# Side-chain swaps in a minibinder against a cyanobacterial Panacea domain protein

The target is the antitoxin SocA-like Panacea domain-containing protein from Cyanophyceae.

Target sequence: MAITTSSAITDYFIWLANETGSLLSNLKLQKLVYYAQAWYLALHDQPLFDEDFEAWVHGPVIPALYQEYKKFGWKPVLKDVESPNFSDQVHEFLAELSEVYFGCDAFELEQMTHREDPWIEARGNIPQDAPSNAIISKEAMKEYYQKRAEAEED

Starting binder sequence: QSYADLFSYRRLLARARREYGPAVGADSAAGQRLLRHIAYPMFREIMQKVVAKDLGLDDEEREAYFAQ

In silico complex, binder last:
């Protein structure tokens, strides 16, 4: 079912940040990992990893990943990592995903997730500023991004 | 009732094969690699258009935004 782990996908983005001299916060990492999973589900009908996102106030978050990088607070994550060993398909996918999302501003990414059905549906009727641990459905992620892609595919 | 032929890599690859297959020798390993190199830019462009709509960018602004 899943072909890697959320930690490996995170290491890829940290590695990319190191290679390009970019700065990544914990929350931006969560969004990049979220978009990687969402588009992989839409593109291949298969999750990259099994871990679920929760619909937090500031967008989708994997709690265990958040806890791992929480020590950096709002500062850039500093970790010396090698690019993980992925299949060519996954490497090619992450390269294309990164060309689109890696340079996006963290605030823009957060606002985008707030407007998208997977996060909204997981939040249900609770106020936008209220805490929630509700699970964001993988099926909702797949269906939403399939529909968004369909609308733009000519 | 038609169940959606929703977006997928297989659909992008089929489109690439339909348009470029004869030219690239799609039945060979080399041809298959070339088709992936055509399909992934199609995927990237789709993602760019999705992001641009979320950011309210027109076509010219989208091109500039992703060119950095």
């Amino acid at each position: 079912m899943a072909i890697t782990t959320s930690s490996a996908i995170t290491d890829y983005f940290i590695w990319l940040a190191n290679e390009t001299g970019s700065l990544l916060s914990n929350l931006k990492l969560q969004k990049l990992v979220y978009y990687a999973q969402a588009w992989y589900l839409a593109l291949h009908d298969q999750p990259l990893f099994d871990e679920d996102f929760e619909a937090w106030v500031h967008g989708p978050v994997i709690p265990a990943l958040y806890q791992e990088y929480k020590k950096f607070g709002w500062k850039p994550v500093l970790k010396d990592v090698e690019s993980p060993n992925f299949s060519d398909q996954v490497h090619e996918f992450l390269a294309e995903l990164s060309e689109v999302y890696f340079g996006c501003d963290a605030f823009e990414l957060e606002q985008m997730t707030h407007r998208e059905d997977p996060w909204i549906e997981a939040r249900g009727n609770i106020p936008q500023d209220a805490p929630s641990n509700a699970i964001i459905s993988k099926e909702a992620m797949k269906e939403y991004y399939q529909k968004r892609a369909e609308a733009e595919e000519d | 009732q038609s169940y959606a032929d929703l977006f997928s890599y297989r659909r992008l690859l089929a489109r690439a094969r339909r348009e470029y297959g004869p030219a690239v020798g799609a039945d060979s390993a080399a041809g298959q690699r070339l088709l992936r190199h055509i399909a992934y830019p199609m995927f990237r462009e789709i993602m760019q258009k999705v992001v641009a709509k979320d950011l309210g960018l027109d076509d010219e602004e989208r091109e500039a935004y992703f060119a950095q």

Nothing here is measured: every structure and every outcome is a computed prediction.

## 1. M42->R

Binder M42, in helix 2, makes no stable contact with the target. With M42->R, predicted affinity comes out flat, and the starting design remains the running best. The arginine only grazes target E153, while binder Y40 gains a hydrogen bond to target H44. The new charge probably sits too far out to matter.

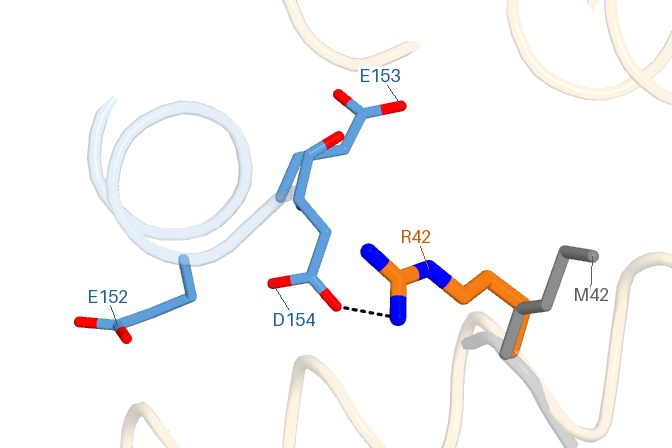
M42->R near target E152, E153 and D154, with the old side chain gray, the new one orange and target residues blue. Dashes in these pictures mark polar contacts in a single prediction; the text goes by what most predictions agree on, which may be fewer bonds.

## 2. F7->Y, L12->H, V51->Y

Binder loop residue F7 rests on target A42, L43, Q146 and A149. L12, in helix 1, brushes target L43 and E153, and V51, in helix 2, sits against target V100, Y101 and M112. Carrying these swaps, the binder is predicted to bind far more weakly than the running best. No reliable complex emerges. Each swap adds polarity at a hydrophobic position, a plausible cost, but their effects cannot be separated.

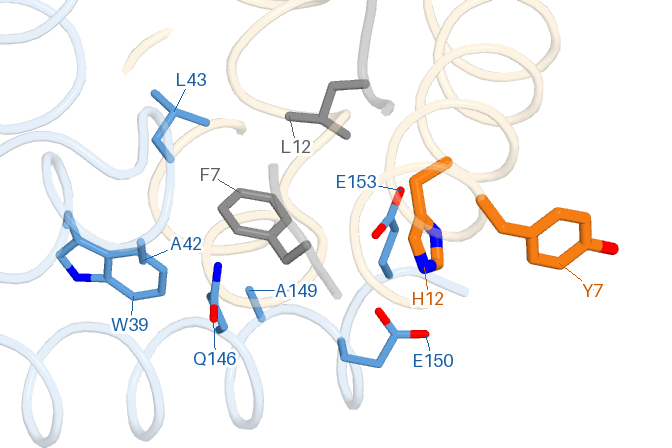
F7->Y and L12->H overlaid on the earlier pose, near target L43, Q146, A149 and E153.

## 3. P22->E, D54->L

Binder P22, in helix 1, lies off the interface. D54, in helix 2, touches target M112, forms a salt bridge with R148 and a backbone hydrogen bond with R115, and lies near the like-charged E116. Modeling suggests that these swaps greatly loosen binding versus the running best. The binder's placement becomes uncertain, perhaps because leucine cannot pair with target R148.

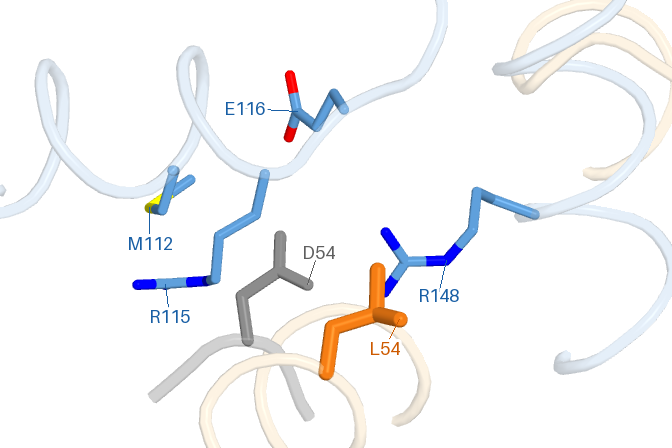
D54->L overlaid on the earlier pose, among target M112, R115, E116 and R148.

## 4. L12->F, I46->Y, D54->N

Binder L12 is peripheral, I46 in helix 2 leans on target A149 and E153, and D54 pairs with target R148. The complex bearing these swaps is predicted to be much looser than with the running best. It has no dependable geometry. Asparagine keeps aspartate's shape without its charge, which points to the salt bridge, though either new ring could also crowd the interface.

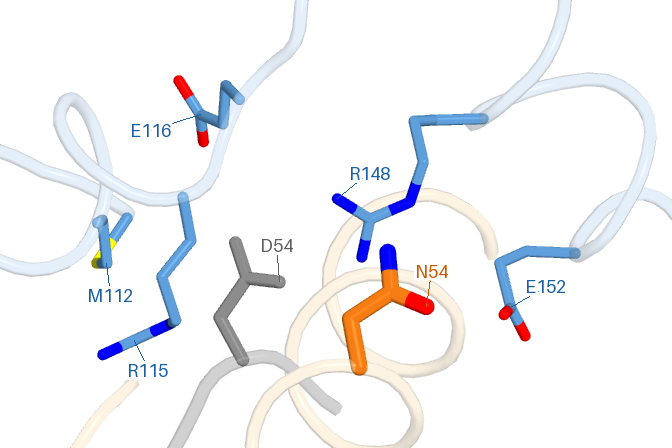
D54->N overlaid on the earlier pose, near target R115, E116 and R148.

## 5. L6->R, E45->R

Binder L6, in the N-terminal loop, touches target Q146, while E45, in helix 2, has no lasting target partner. This variant's affinity is estimated to be higher than that of the running best, so both swaps carry forward.

R6 keeps the Q146 contact and forms a salt bridge with target E150, replacing binder R11 there. Binder F7 also reaches E150, while Y65 leaves target C104. The new pairing is the likelier cause, although R45 could help by making the binder more positive against an acidic target.

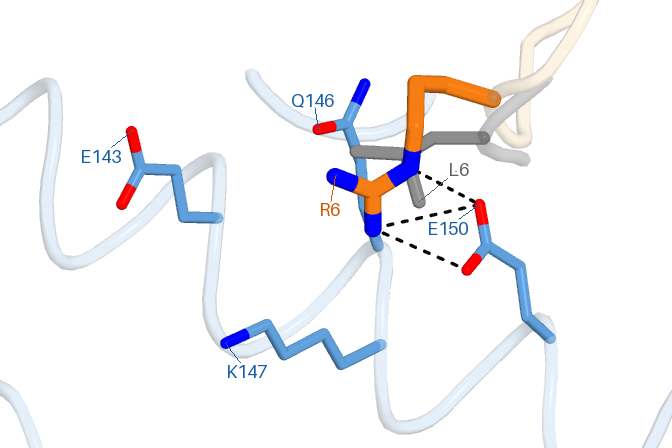
L6->R beside target E143, Q146, K147 and E150.

## 6. I46->Y, M47->N

Binder I46 contacts target A149 and E153, and its neighbor M47 nestles among target W39, E96, L97, V100 and Y101. If both swaps are introduced, binding is expected to weaken sharply from the running best. No trustworthy pose remains. A short, polar asparagine would fill methionine's largely hydrophobic pocket poorly, though the tyrosine, also present in variant 4, may share the blame.

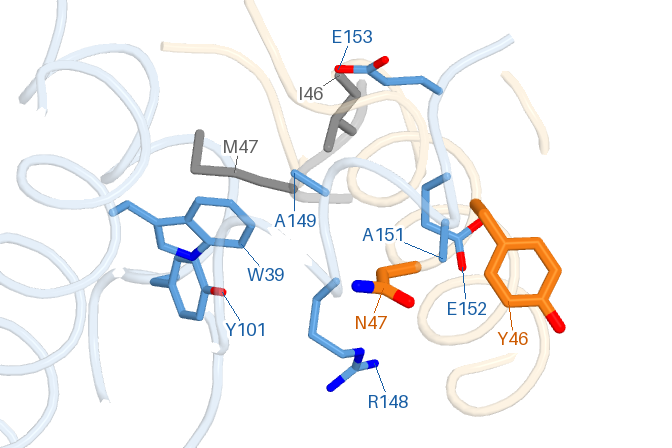
M47->N and I46->Y overlaid on the earlier pose, near target W39, Y101, A149 and E153.

## 7. R6->E, R44->T

Binder R6 pairs with target E150. R44, in helix 2, lies along target E96 and E99 and forms a salt bridge with E96. With these swaps, predicted affinity is down from the running best.

E6 only skims target Q146 and E150, and T44 offers E96 just a hydrogen bond. Binder R11 and R15 pick up salt bridges to target E150 and E153, respectively, while K49 loses one to target D154. Removing positive charge opposite these glutamates probably costs more than the rearrangement recovers.

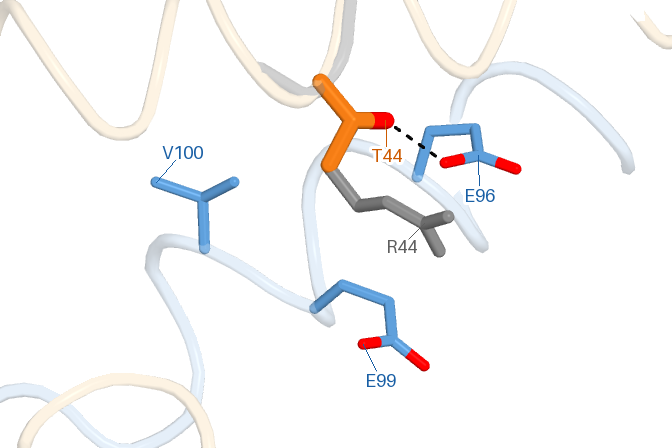
R44->T beside target E96, E99 and V100.

## 8. V51->L, L55->F

In helix 2, binder V51 fits against target V100, Y101 and M112, and L55 touches target E108. Carrying both swaps, the binder is severely impaired in predicted binding relative to the running best. It cannot be placed with confidence. Both replacements remain hydrophobic, so added bulk or altered shape is the likely problem.

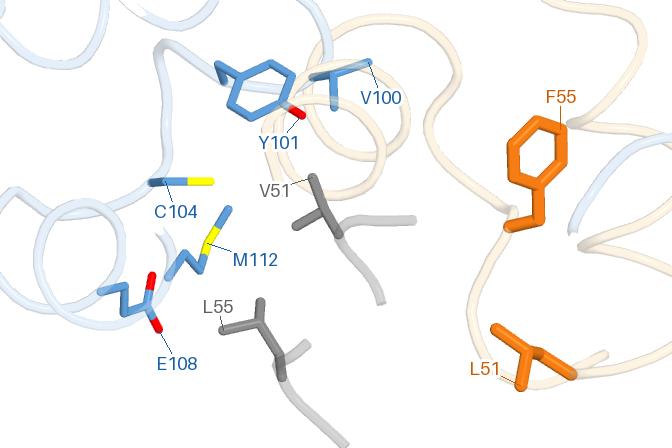
V51->L and L55->F overlaid on the earlier pose, near target V100, Y101, E108 and M112.

## 9. I46->V, V51->I, D54->A

Along binder helix 2, I46 meets target A149 and E153, V51 meets the patch around target Y101, and D54 pairs with target R148. Modeling suggests that these swaps loosen binding drastically versus the running best. The pose is unresolved. Alanine's inability to form the salt bridge is an obvious suspect, but the two conservative swaps cannot be cleared.

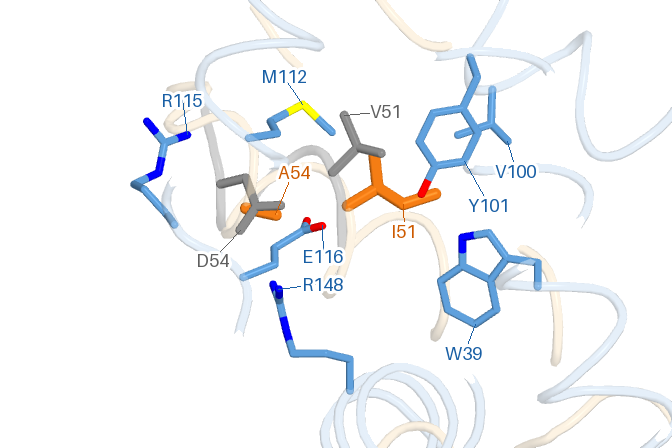
V51->I and D54->A overlaid on the earlier pose, near target V100, Y101, M112 and R148.

## 10. Q48->N, D54->E

Binder Q48, in helix 2, rests on target V100, and D54 supplies the acid for target R148. The complex bearing these swaps is predicted to be looser than with the running best.

E54 keeps the salt bridge and backbone hydrogen bond, while the shorter N48 hardly reaches V100. Binder R6, L55 and Y65 actually gain contacts, so the contacts explain the decline poorly. Keeping the negative charge may be why this variant still docks.

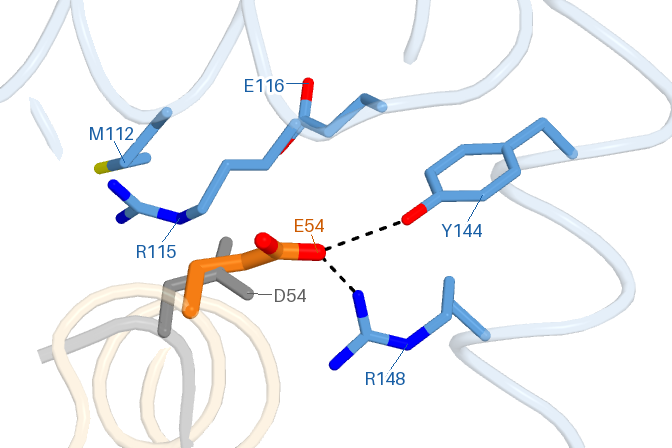
D54->E among target M112, R115, E116, Y144 and R148.

## 11. R6->W, R15->T, V51->Q

Binder R6 pairs with target E150, R15 in helix 1 grazes target D154, and V51 covers target V100, Y101 and M112. This variant's affinity is estimated to be far lower than that of the running best. No clear binding mode appears. Glutamine probably suits the hydrophobic patch badly, and tryptophan cannot supply arginine's charge.

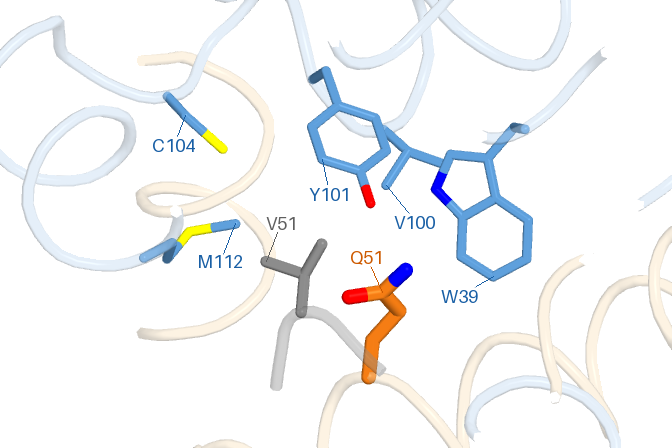
V51->Q overlaid on the earlier pose, near target V100, Y101 and M112.

## 12. Y9->F

Binder Y9, in helix 1, lies against target L43 and H44 and shares a backbone-to-backbone hydrogen bond with L43. If Y9->F is introduced, binding is expected to improve, and this variant becomes the running best.

F9 retains those contacts, and binder F7 now reaches target E153. This lone swap isolates the hydroxyl, which had no evident partner on the target. Removing it may lower the cost of shedding water on binding.

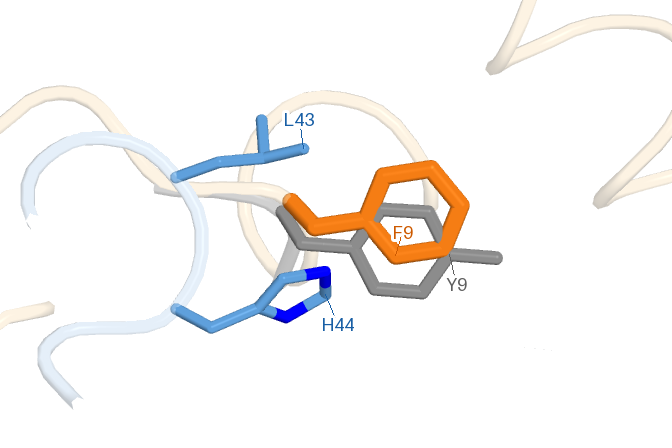
Y9->F against target L43 and H44.

## 13. Y40->F, D54->Y

Binder Y40, in helix 2, lies over target E92 and E96, and D54 pairs with target R148. With these swaps, predicted affinity is sharply down from the running best.

Yet F40 adds contacts with target L43, Q89 and F93, and Y54 hydrogen-bonds to target E116, Y144 and R148. The salt bridge to R148 is gone, however, as are binder R6's bridge to target E150 and F7's backbone hydrogen bond to target Q146. The extra contacts apparently cannot replace these interactions.

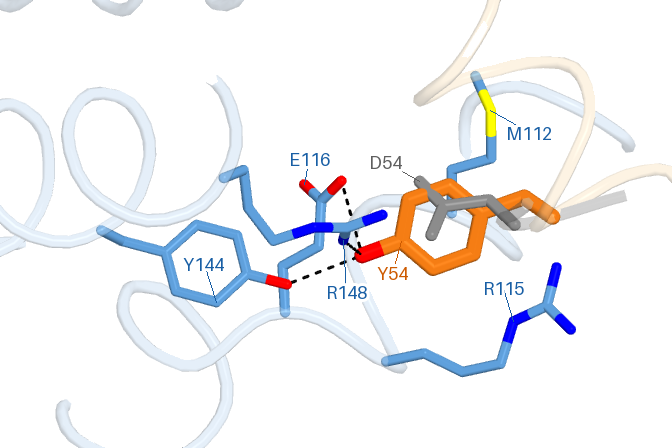
D54->Y among target M112, R115, E116, Y144 and R148.

## 14. S28->T, Y40->L, P41->S

Binder S28 is in a loop off the interface. In helix 2, Y40 covers target E92 and E96, and P41 just brushes E96. The modeled complex suggests that these swaps tighten binding, and all three enter the running best.

L40 keeps tyrosine's packing partners, T28 and S41 make no persistent target contact, and binder R36 gains a salt bridge with target E92. Removing proline and adding helix-friendly leucine may steady helix 2, but no single swap can be credited.

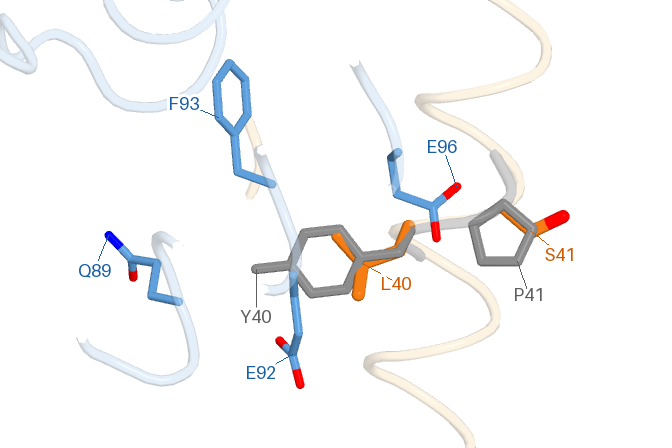
Y40->L and P41->S near target Q89, E92, F93 and E96.

## 15. F43->V, L55->A

Binder F43, in helix 2, sits among target W39, L43 and F93, while L55 touches target E108. The complex bearing these swaps is computed to be looser than with the running best. V43 reaches only target L43, and A55 loses contact. Binder I46 now touches target W39, but the smaller side chains probably leave the interface underfilled.

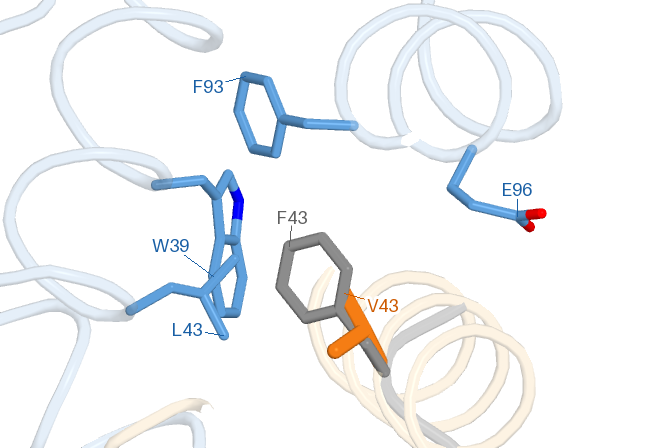
F43->V beside target W39, L43, F93 and E96.

## 16. F43->Y, V50->M

Binder F43 occupies that same hydrophobic site. V50, further along helix 2, contacts target W39 and R148, with a backbone hydrogen bond to the latter. This variant's affinity is estimated to be far below that of the running best. No convincing pose is found. A buried hydroxyl, a longer side chain crowding W39, or both could be responsible.

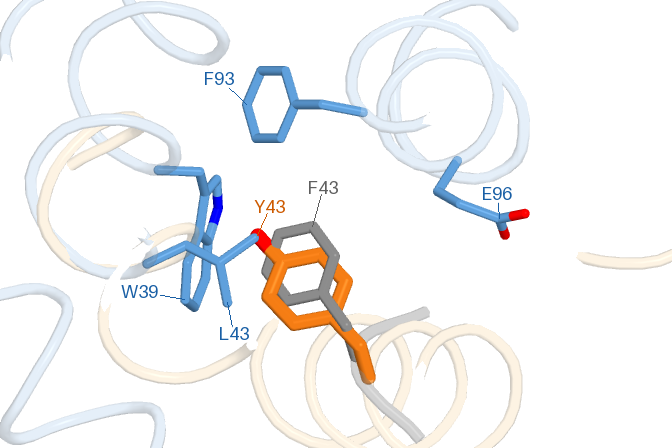
F43->Y overlaid on the earlier pose, near target W39, L43, F93 and E96.

## What this target wants

The overall best is variant 14, carrying L6->R, Y9->F, S28->T, Y40->L, P41->S and E45->R. It is predicted to bind far better than the start, with a confidently modeled interface.

Final sequence: QSYADRFSFRRLLARARREYGPAVGADTAAGQRLLRHIALSMFRRIMQKVVAKDLGLDDEEREAYFAQ

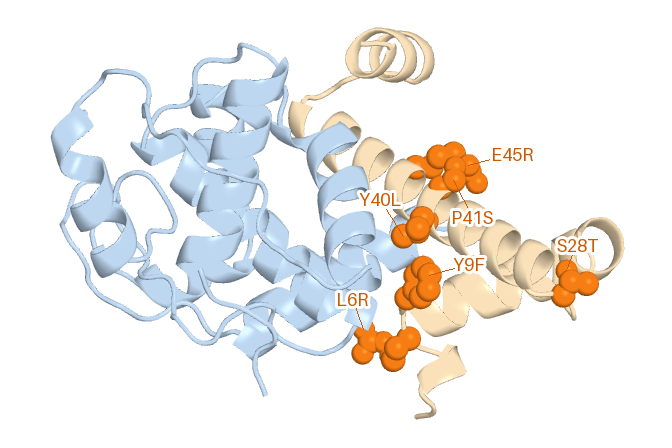
The whole final complex, with the target pale blue, the binder pale orange and side chains that differ from the start as orange spheres.

The predictions favor a closely fitted hydrophobic face on binder helix 2: phenylalanine at 43, methionine at 47 and compact valines at 50 and 51, covering target W39, L43, F93, L97, V100 and Y101. Binder F7, F9 and I46 extend this surface, with phenylalanine preferred over tyrosine at 9. Leucine suffices at 40, and proline is dispensable at 41.

Around that core, they favor complementary charges: binder R6, R11, R36, R44 and K53 face target E150, E153, E92, E96 and E152, respectively, and a short acid at 54 meets target R148.

They argue against replacing binder D54, enlarging V51, shrinking F43, adding polarity to the core or stripping positive charge from the rim. Each of those warnings comes from combined swaps, so the cost of any one change remains an inference.